User: What is the target, and where does the binder sit?

Reply: It is a bacterial PIN domain-containing protein. The site is mostly helical, with many acidic side chains and a few hydrophobic ones.

User: Here is the target: MSIRVVFDTNILIATVLSQRGSPYQCLRLAHLGQIQSVTCQEILDEFREKLQFKFRYSLEKVESEVEMIANCSELAIISNTLNVIITDPDDNMVLECAVIGHANYIVTGDKKHLLPLNNYQGIEIVNATDFLSLIAQK

And the starting nanobody, numbered sequentially rather than by an antibody scheme: QVQLVESGGGLVQPGGSLRLSCVDSRSLFSKFTKNWYRQAPGKERELVAALLRKGSIEYADSVKGRFTISRDNAKNTVYLQMRDLKPEDTAVYYCNLFLYIPGGGSPWGQGTQVTVSS

In silico complex, binder last:
Amino acid sequence: MSIRVVFDTNILIATVLSQRGSPYQCLRLAHLGQIQSVTCQEILDEFREKLQFKFRYSLEKVESEVEMIANCSELAIISNTLNVIITDPDDNMVLECAVIGHANYIVTGDKKHLLPLNNYQGIEIVNATDFLSLIAQK
Amino acid sequence: QVQLVESGGGLVQPGGSLRLSCVDSRSLFSKFTKNWYRQAPGKERELVAALLRKGSIEYADSVKGRFTISRDNAKNTVYLQMRDLKPEDTAVYYCNLFLYIPGGGSPWGQGTQVTVSS
């Protein structure tokens, strides 16, 4: 049984910006098949939007990066019905993706909303560095 | 599968106006970034305008002040109002949500032709 993980959008962005950090190492485990990445169209759309409009990547580069994430991920279909974090709908879609996708972990750098939850319905919420430490012990 | 239908293109003289429409019968426009792209012969597709998830708008520099993107939620329709058209605007115009389609398939429809000639 593979450990199932949802990466929030900023973790995915960090993997594009640097191959030397913990976010990239987490994604590499998914590419190698050692963990199962779970994502959804809503996360992929936010990822695409930020790469294209915040970081100004070309359409070709943006689609290549989305395809790389999608190819190592299982797509969960969410209905956008979760309203746990009223002040940030993007965080609710990450939580719902993890619930629907039966994730064991959410990997995020969000110290404001997601990390303070620590655990949601048995899903552990951790940063990338801590996730790598946990996987090394298993 | 994603089926977006573009319409409203045509032949127009320089300085003229056209309004393009894009209809999505599956009501996905409210959830995702809505884009207009164009492709001139021999060139790559380029972004024209986008209405982002949280309501902000992006335009290509070449169309700022001349083109306006908008949406009618009741009709599941996104519009591109084009004014002061120039020969350089001649292209096939596409709308797109960029949903990932497992197993491939083109995210692009047939588009609508805009031709600006004197």

Reply: All the structures and binding outcomes here are computed, not measured. Each variant is compared with the template, the best design so far. Edited residues belong to the binder, and the residues they touch belong to the target.

User: Take lysine in place of Phe32, tyrosine in place of Thr33 and glycine in place of Leu99. Phe32 lies against Gln41, Glu42 and Asp45, Thr33 hydrogen-bonds to Asp45, and Leu99 touches Gln41.

Reply: Predicted affinity is far lower. Lys32 finds no stable partner, Gly99 only grazes the target, and Tyr33 bonds to Asp45's backbone instead. Lost packing and altered bonding may both contribute.

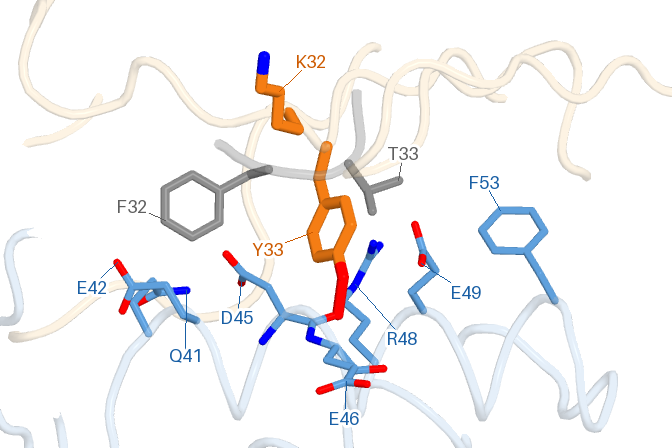
Tyrosine in place of Thr33 and lysine in place of Phe32 near target Gln41, Glu42 and Asp45, with old side chains gray, new ones orange and target residues blue. The close-ups each come from a single predicted structure, whose polar contacts are dashed; a bond that most other predictions lack is treated as absent in the text.

User: What about histidine in place of Lys54, which forms a salt bridge with Asp90?

Reply: Predicted affinity is about the same, and the template stays. His54 hydrogen-bonds to Asp90, so a positive charge seems dispensable here.

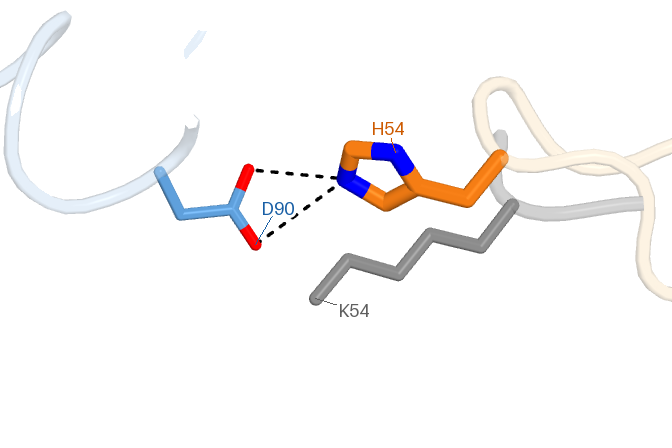
Histidine in place of Lys54, beside target Asp90.

User: Try isoleucine in place of Phe32, lysine in place of Arg53, histidine in place of Glu58 and leucine in place of Gly105. Arg53 pairs with Glu49 and Asp90, Glu58 touches Phe53 and pairs with Arg56, and Gly105 has no stable contact.

Reply: The calculation favors this variant, which becomes the template. Ile32 keeps phenylalanine's partners, Lys53 pairs only with Asp90, and His58 retains only Phe53. Leu105 reaches Glu63, and the binder's Lys31 now meets Asn80. Added packing may help, but no edit can be credited alone.

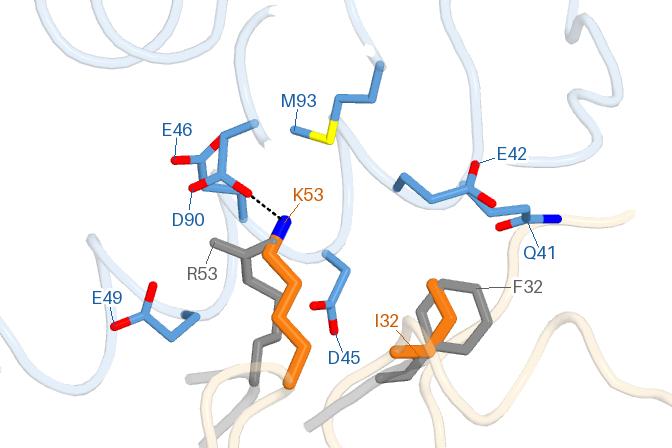
Lysine in place of Arg53 and isoleucine in place of Phe32, with target Gln41, Glu42, Asp45 and Asp90.

User: And alanine in place of Ile32, arginine in place of Lys53 and phenylalanine in place of Leu99? These touch the Gln41 patch, Asp90 and Gln41, respectively.

Reply: Predicted affinity is lower. Arg53 bridges to Glu46 and Asp90, but Ala32 and Phe99 hardly reach the target. The lost packing probably outweighs the extra salt bridge.

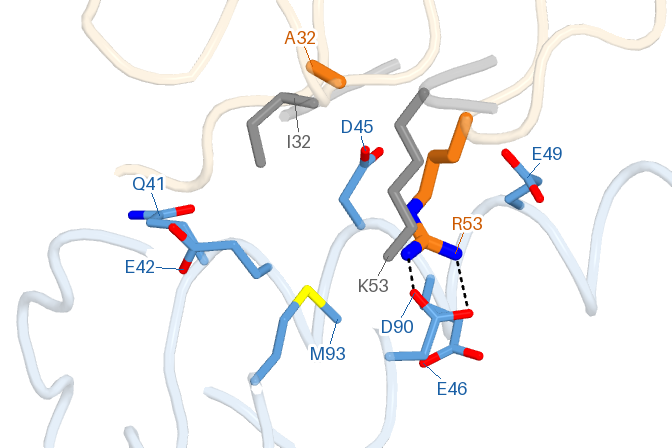
Arginine in place of Lys53 and alanine in place of Ile32, with target Asp45, Glu46 and Asp90.

User: How does tyrosine fare in place of Lys31, the CDR1 residue against Asn80?

Reply: Predicted affinity is higher, and Tyr31 joins the template. It still meets Asn80, while the binder's Leu28 gains contact with Gln41. The ring may give that target loop a broader, firmer surface to rest on.

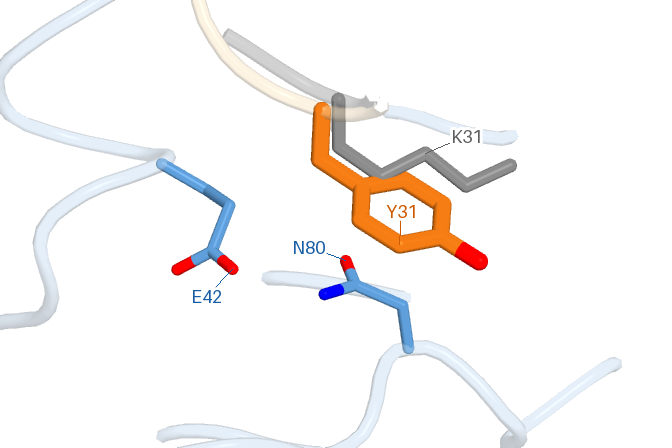
Tyrosine in place of Lys31, near target Glu42 and Asn80.

User: Consider proline in place of Thr33, which hydrogen-bonds to Asp45 through both backbone and side chain.

Reply: The calculation strongly disfavors it. Pro33 merely rests against Asp45, and the binder's Leu28 and Ile32 lose contacts. Proline has neither a backbone NH nor a hydroxyl to offer the carboxylate, which likely explains the drop.

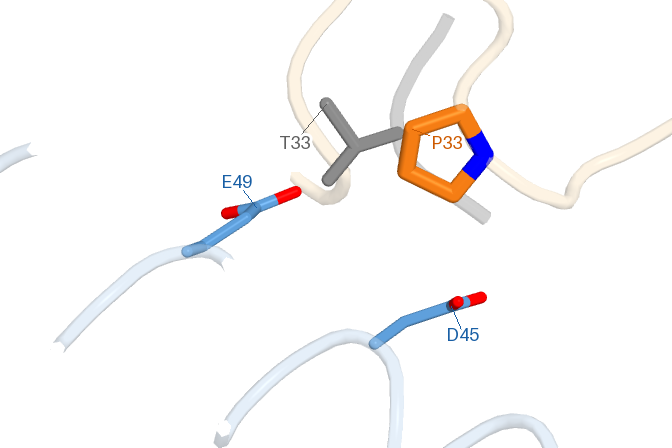
Proline in place of Thr33, near target Asp45 and Glu49.

User: And glycine in place of that same Thr33?

Reply: Predicted affinity is far lower here too. The backbone bond to Asp45 survives, suggesting that threonine's side chain matters in itself, through its hydroxyl or by steadying the loop.

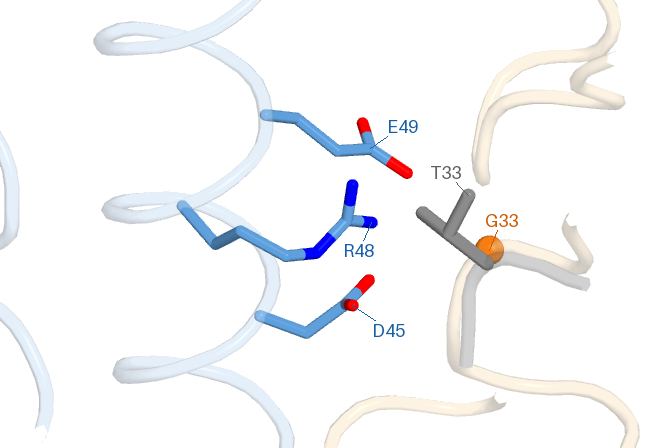
Glycine in place of Thr33, near target Asp45, Arg48 and Glu49.

User: Now phenylalanine in place of Leu28, threonine in place of Ile32 and phenylalanine in place of Leu52. Leu28 touches Gln41, Ile32 spans Gln41, Glu42 and Asp45, and Leu52 lies on Glu49 and Phe53.

Reply: This variant is heavily disfavored by the calculation. Both phenylalanines keep the leucines' partners, but Thr32 holds only Asp45, and the binder's Leu99 leaves Gln41. Thinner packing around Gln41 is one plausible cause.

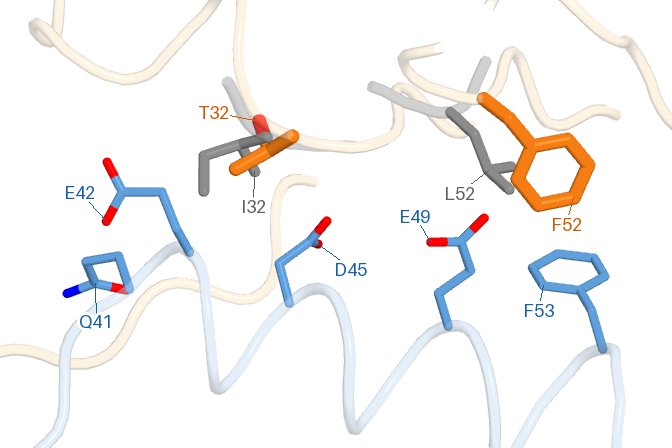
Phenylalanine in place of Leu52 and threonine in place of Ile32, with target Asp45, Glu49 and Phe53.

User: What of arginine in place of Leu99, the CDR3 residue on Gln41?

Reply: Predicted affinity is lower. Arg99 only brushes Gln41, and the binder's Ile32 loses Glu42. Leucine's shape seems to fit this spot better than a long, charged chain.

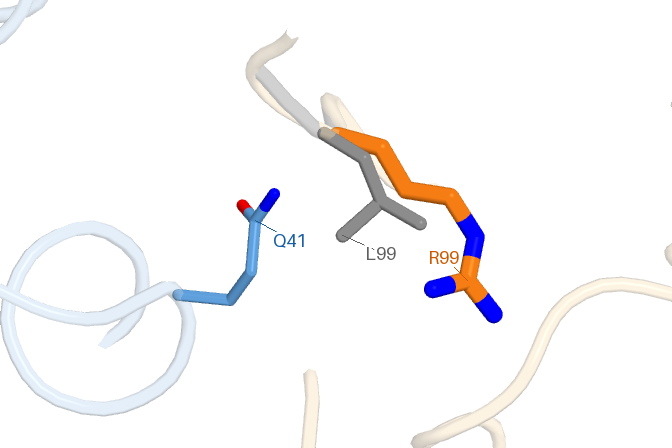
Arginine in place of Leu99, beside target Gln41.

User: Take isoleucine in place of Leu28, histidine in place of Lys54 and threonine in place of Ile57. Leu28 touches Gln41, Lys54 pairs with Asp90, and Ile57 has no lasting contact.

Reply: Predicted affinity is higher, and all three enter the template. Ile28 covers Gln41 and Glu42, His54 bonds to Asp90, and Thr57 stays clear of the target. The binder's Tyr100 also regains a hydrogen bond to Asn71. Since His54 alone changed little earlier, Ile28 is a plausible contributor, though it is not isolated.

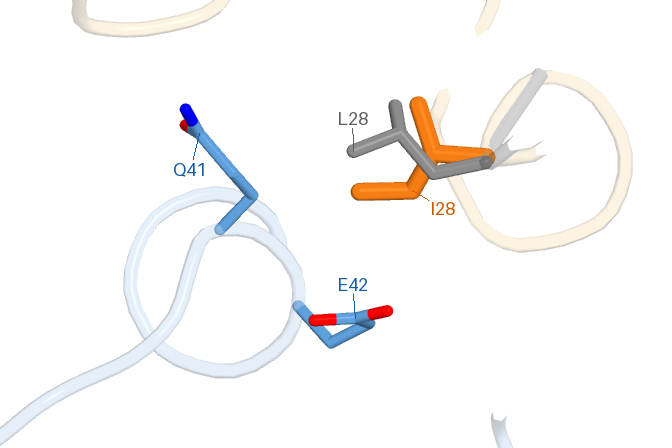
Isoleucine in place of Leu28, beside target Gln41 and Glu42.

User: How about serine in place of Thr33, glutamate in place of Lys53 and threonine in place of Ser106? The first two bond to Asp45 and Asp90, respectively, while Ser106 has no regular partner.

Reply: The calculation disfavors the combination. Ser33 keeps both hydrogen bonds and Thr106 gains no partner. Glu53 puts negative charge near Asp45 and Asp90, making repulsion the likeliest cause.

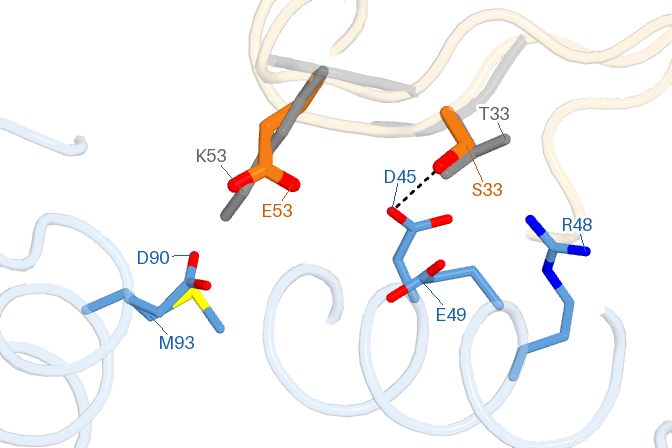
Serine in place of Thr33 and glutamate in place of Lys53, with target Asp45 and Asp90.

User: Suppose we have valine in place of Tyr31, tyrosine in place of Leu52 and tyrosine in place of His54. The old residues touch Asn80, the Glu49 and Phe53 pair, and Asp90, respectively.

Reply: Predicted affinity is much lower. All those contacts persist and Tyr54 adds Pro89, though the binder's Ile28 loses Glu42. The contacts do not readily explain so large a drop.

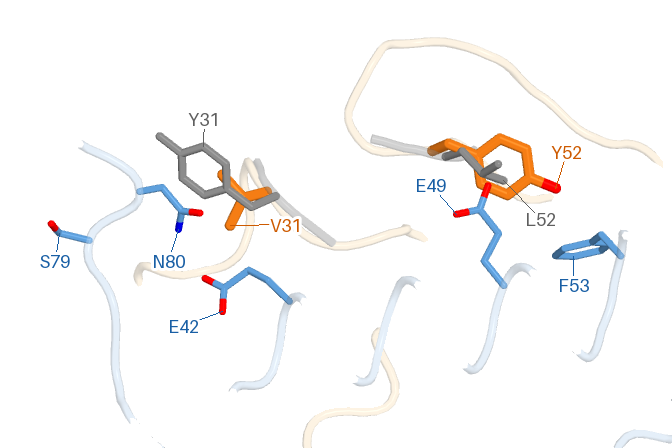
Valine in place of Tyr31 and tyrosine in place of Leu52, with target Glu49, Phe53 and Asn80.

User: And phenylalanine in place of Tyr31, against Asn80?

Reply: The calculation has no real preference, so Tyr31 stays. Phe31 still meets Asn80, suggesting the ring matters more than the hydroxyl. The binder's Tyr100 trades Asn71 for Val66 and the backbone of Glu67.

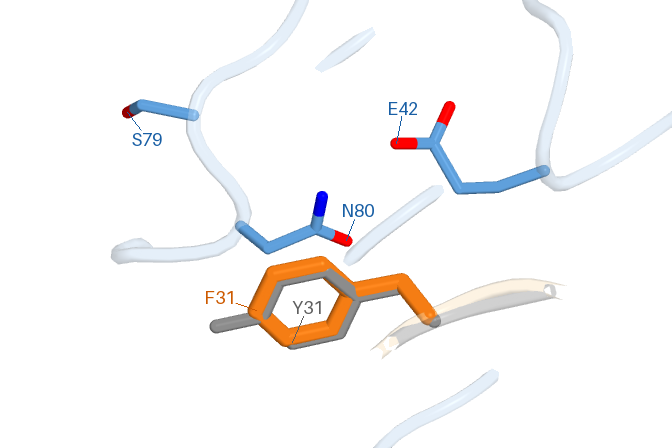
Phenylalanine in place of Tyr31, near target Ser79 and Asn80.

User: Try lysine in place of Tyr31, tyrosine in place of Ile32 and isoleucine in place of Leu99, at the contacts with Asn80, the Gln41 patch and Gln41 itself.

Reply: Predicted affinity is far lower. Lys31 and Ile99 make only glancing contact, and Tyr32 misses Glu42. The binder's Ile28 loses its packing and Thr33 its backbone bond, so CDR1 seems to loosen as a whole.

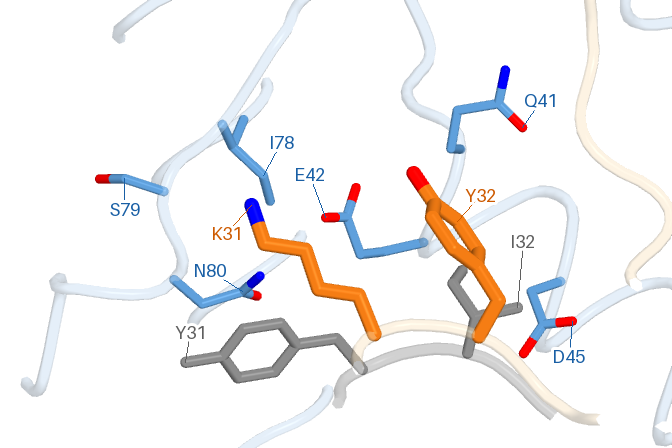
Tyrosine in place of Ile32 and lysine in place of Tyr31, with target Gln41, Glu42, Asp45 and Asn80.

User: What about aspartate in place of His58, which rests on Phe53?

Reply: It is disfavored by the calculation. Asp58 keeps Phe53 and forms a salt bridge with Arg56, but the binder's Ile32 loses Gln41 and Glu42. The new charge pair apparently fails to compensate.

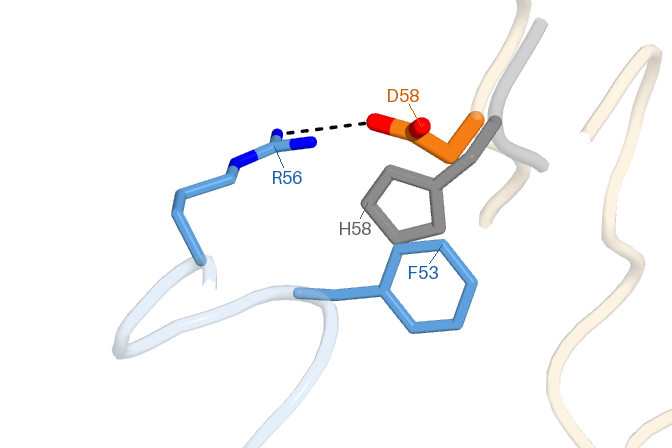
Aspartate in place of His58, near target Phe53 and Arg56.

User: Which design is best overall?

Reply: The template carrying Ile28, Tyr31, Ile32, Lys53, His54, Thr57, His58 and Leu105. Its predicted affinity is far higher than the starting design's, and its interface is modelled with confidence.

Its sequence is: QVQLVESGGGLVQPGGSLRLSCVDSRSIFSYITKNWYRQAPGKERELVAALLKHGSTHYADSVKGRFTISRDNAKNTVYLQMRDLKPEDTAVYYCNLFLYIPGGLSPWGQGTQVTVSS

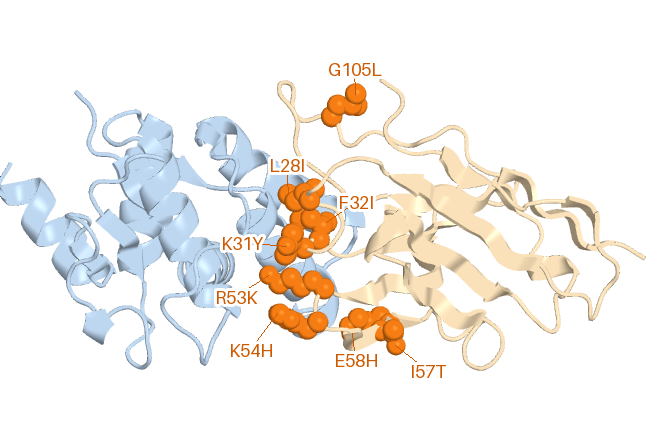
The final complex, with the target pale blue, the binder pale orange and side chains that differ from the start as orange spheres.

User: So what does this target want from a binder?

Reply: The predictions favor branched hydrophobic side chains at binder positions 28, 32 and 99, around the target's Gln41 and Glu42. They favor threonine at 33 for Asp45, an aromatic ring at 31 for Asn80, and lysine at 53 with a hydrogen-bond donor at 54 for Asp90.

The binder's Leu47, Ala50, Leu52 and His58 cover the target's Phe53. Its Tyr37, Phe98 and Tyr100 also carry the interface, though no edit tests them.

The predictions argue against proline or glycine at 33, arginine at 99 and aspartate at 58. Glutamate at 53, small or polar residues at 32 and aromatics at 52 also look unfavorable, but they appear only alongside other edits.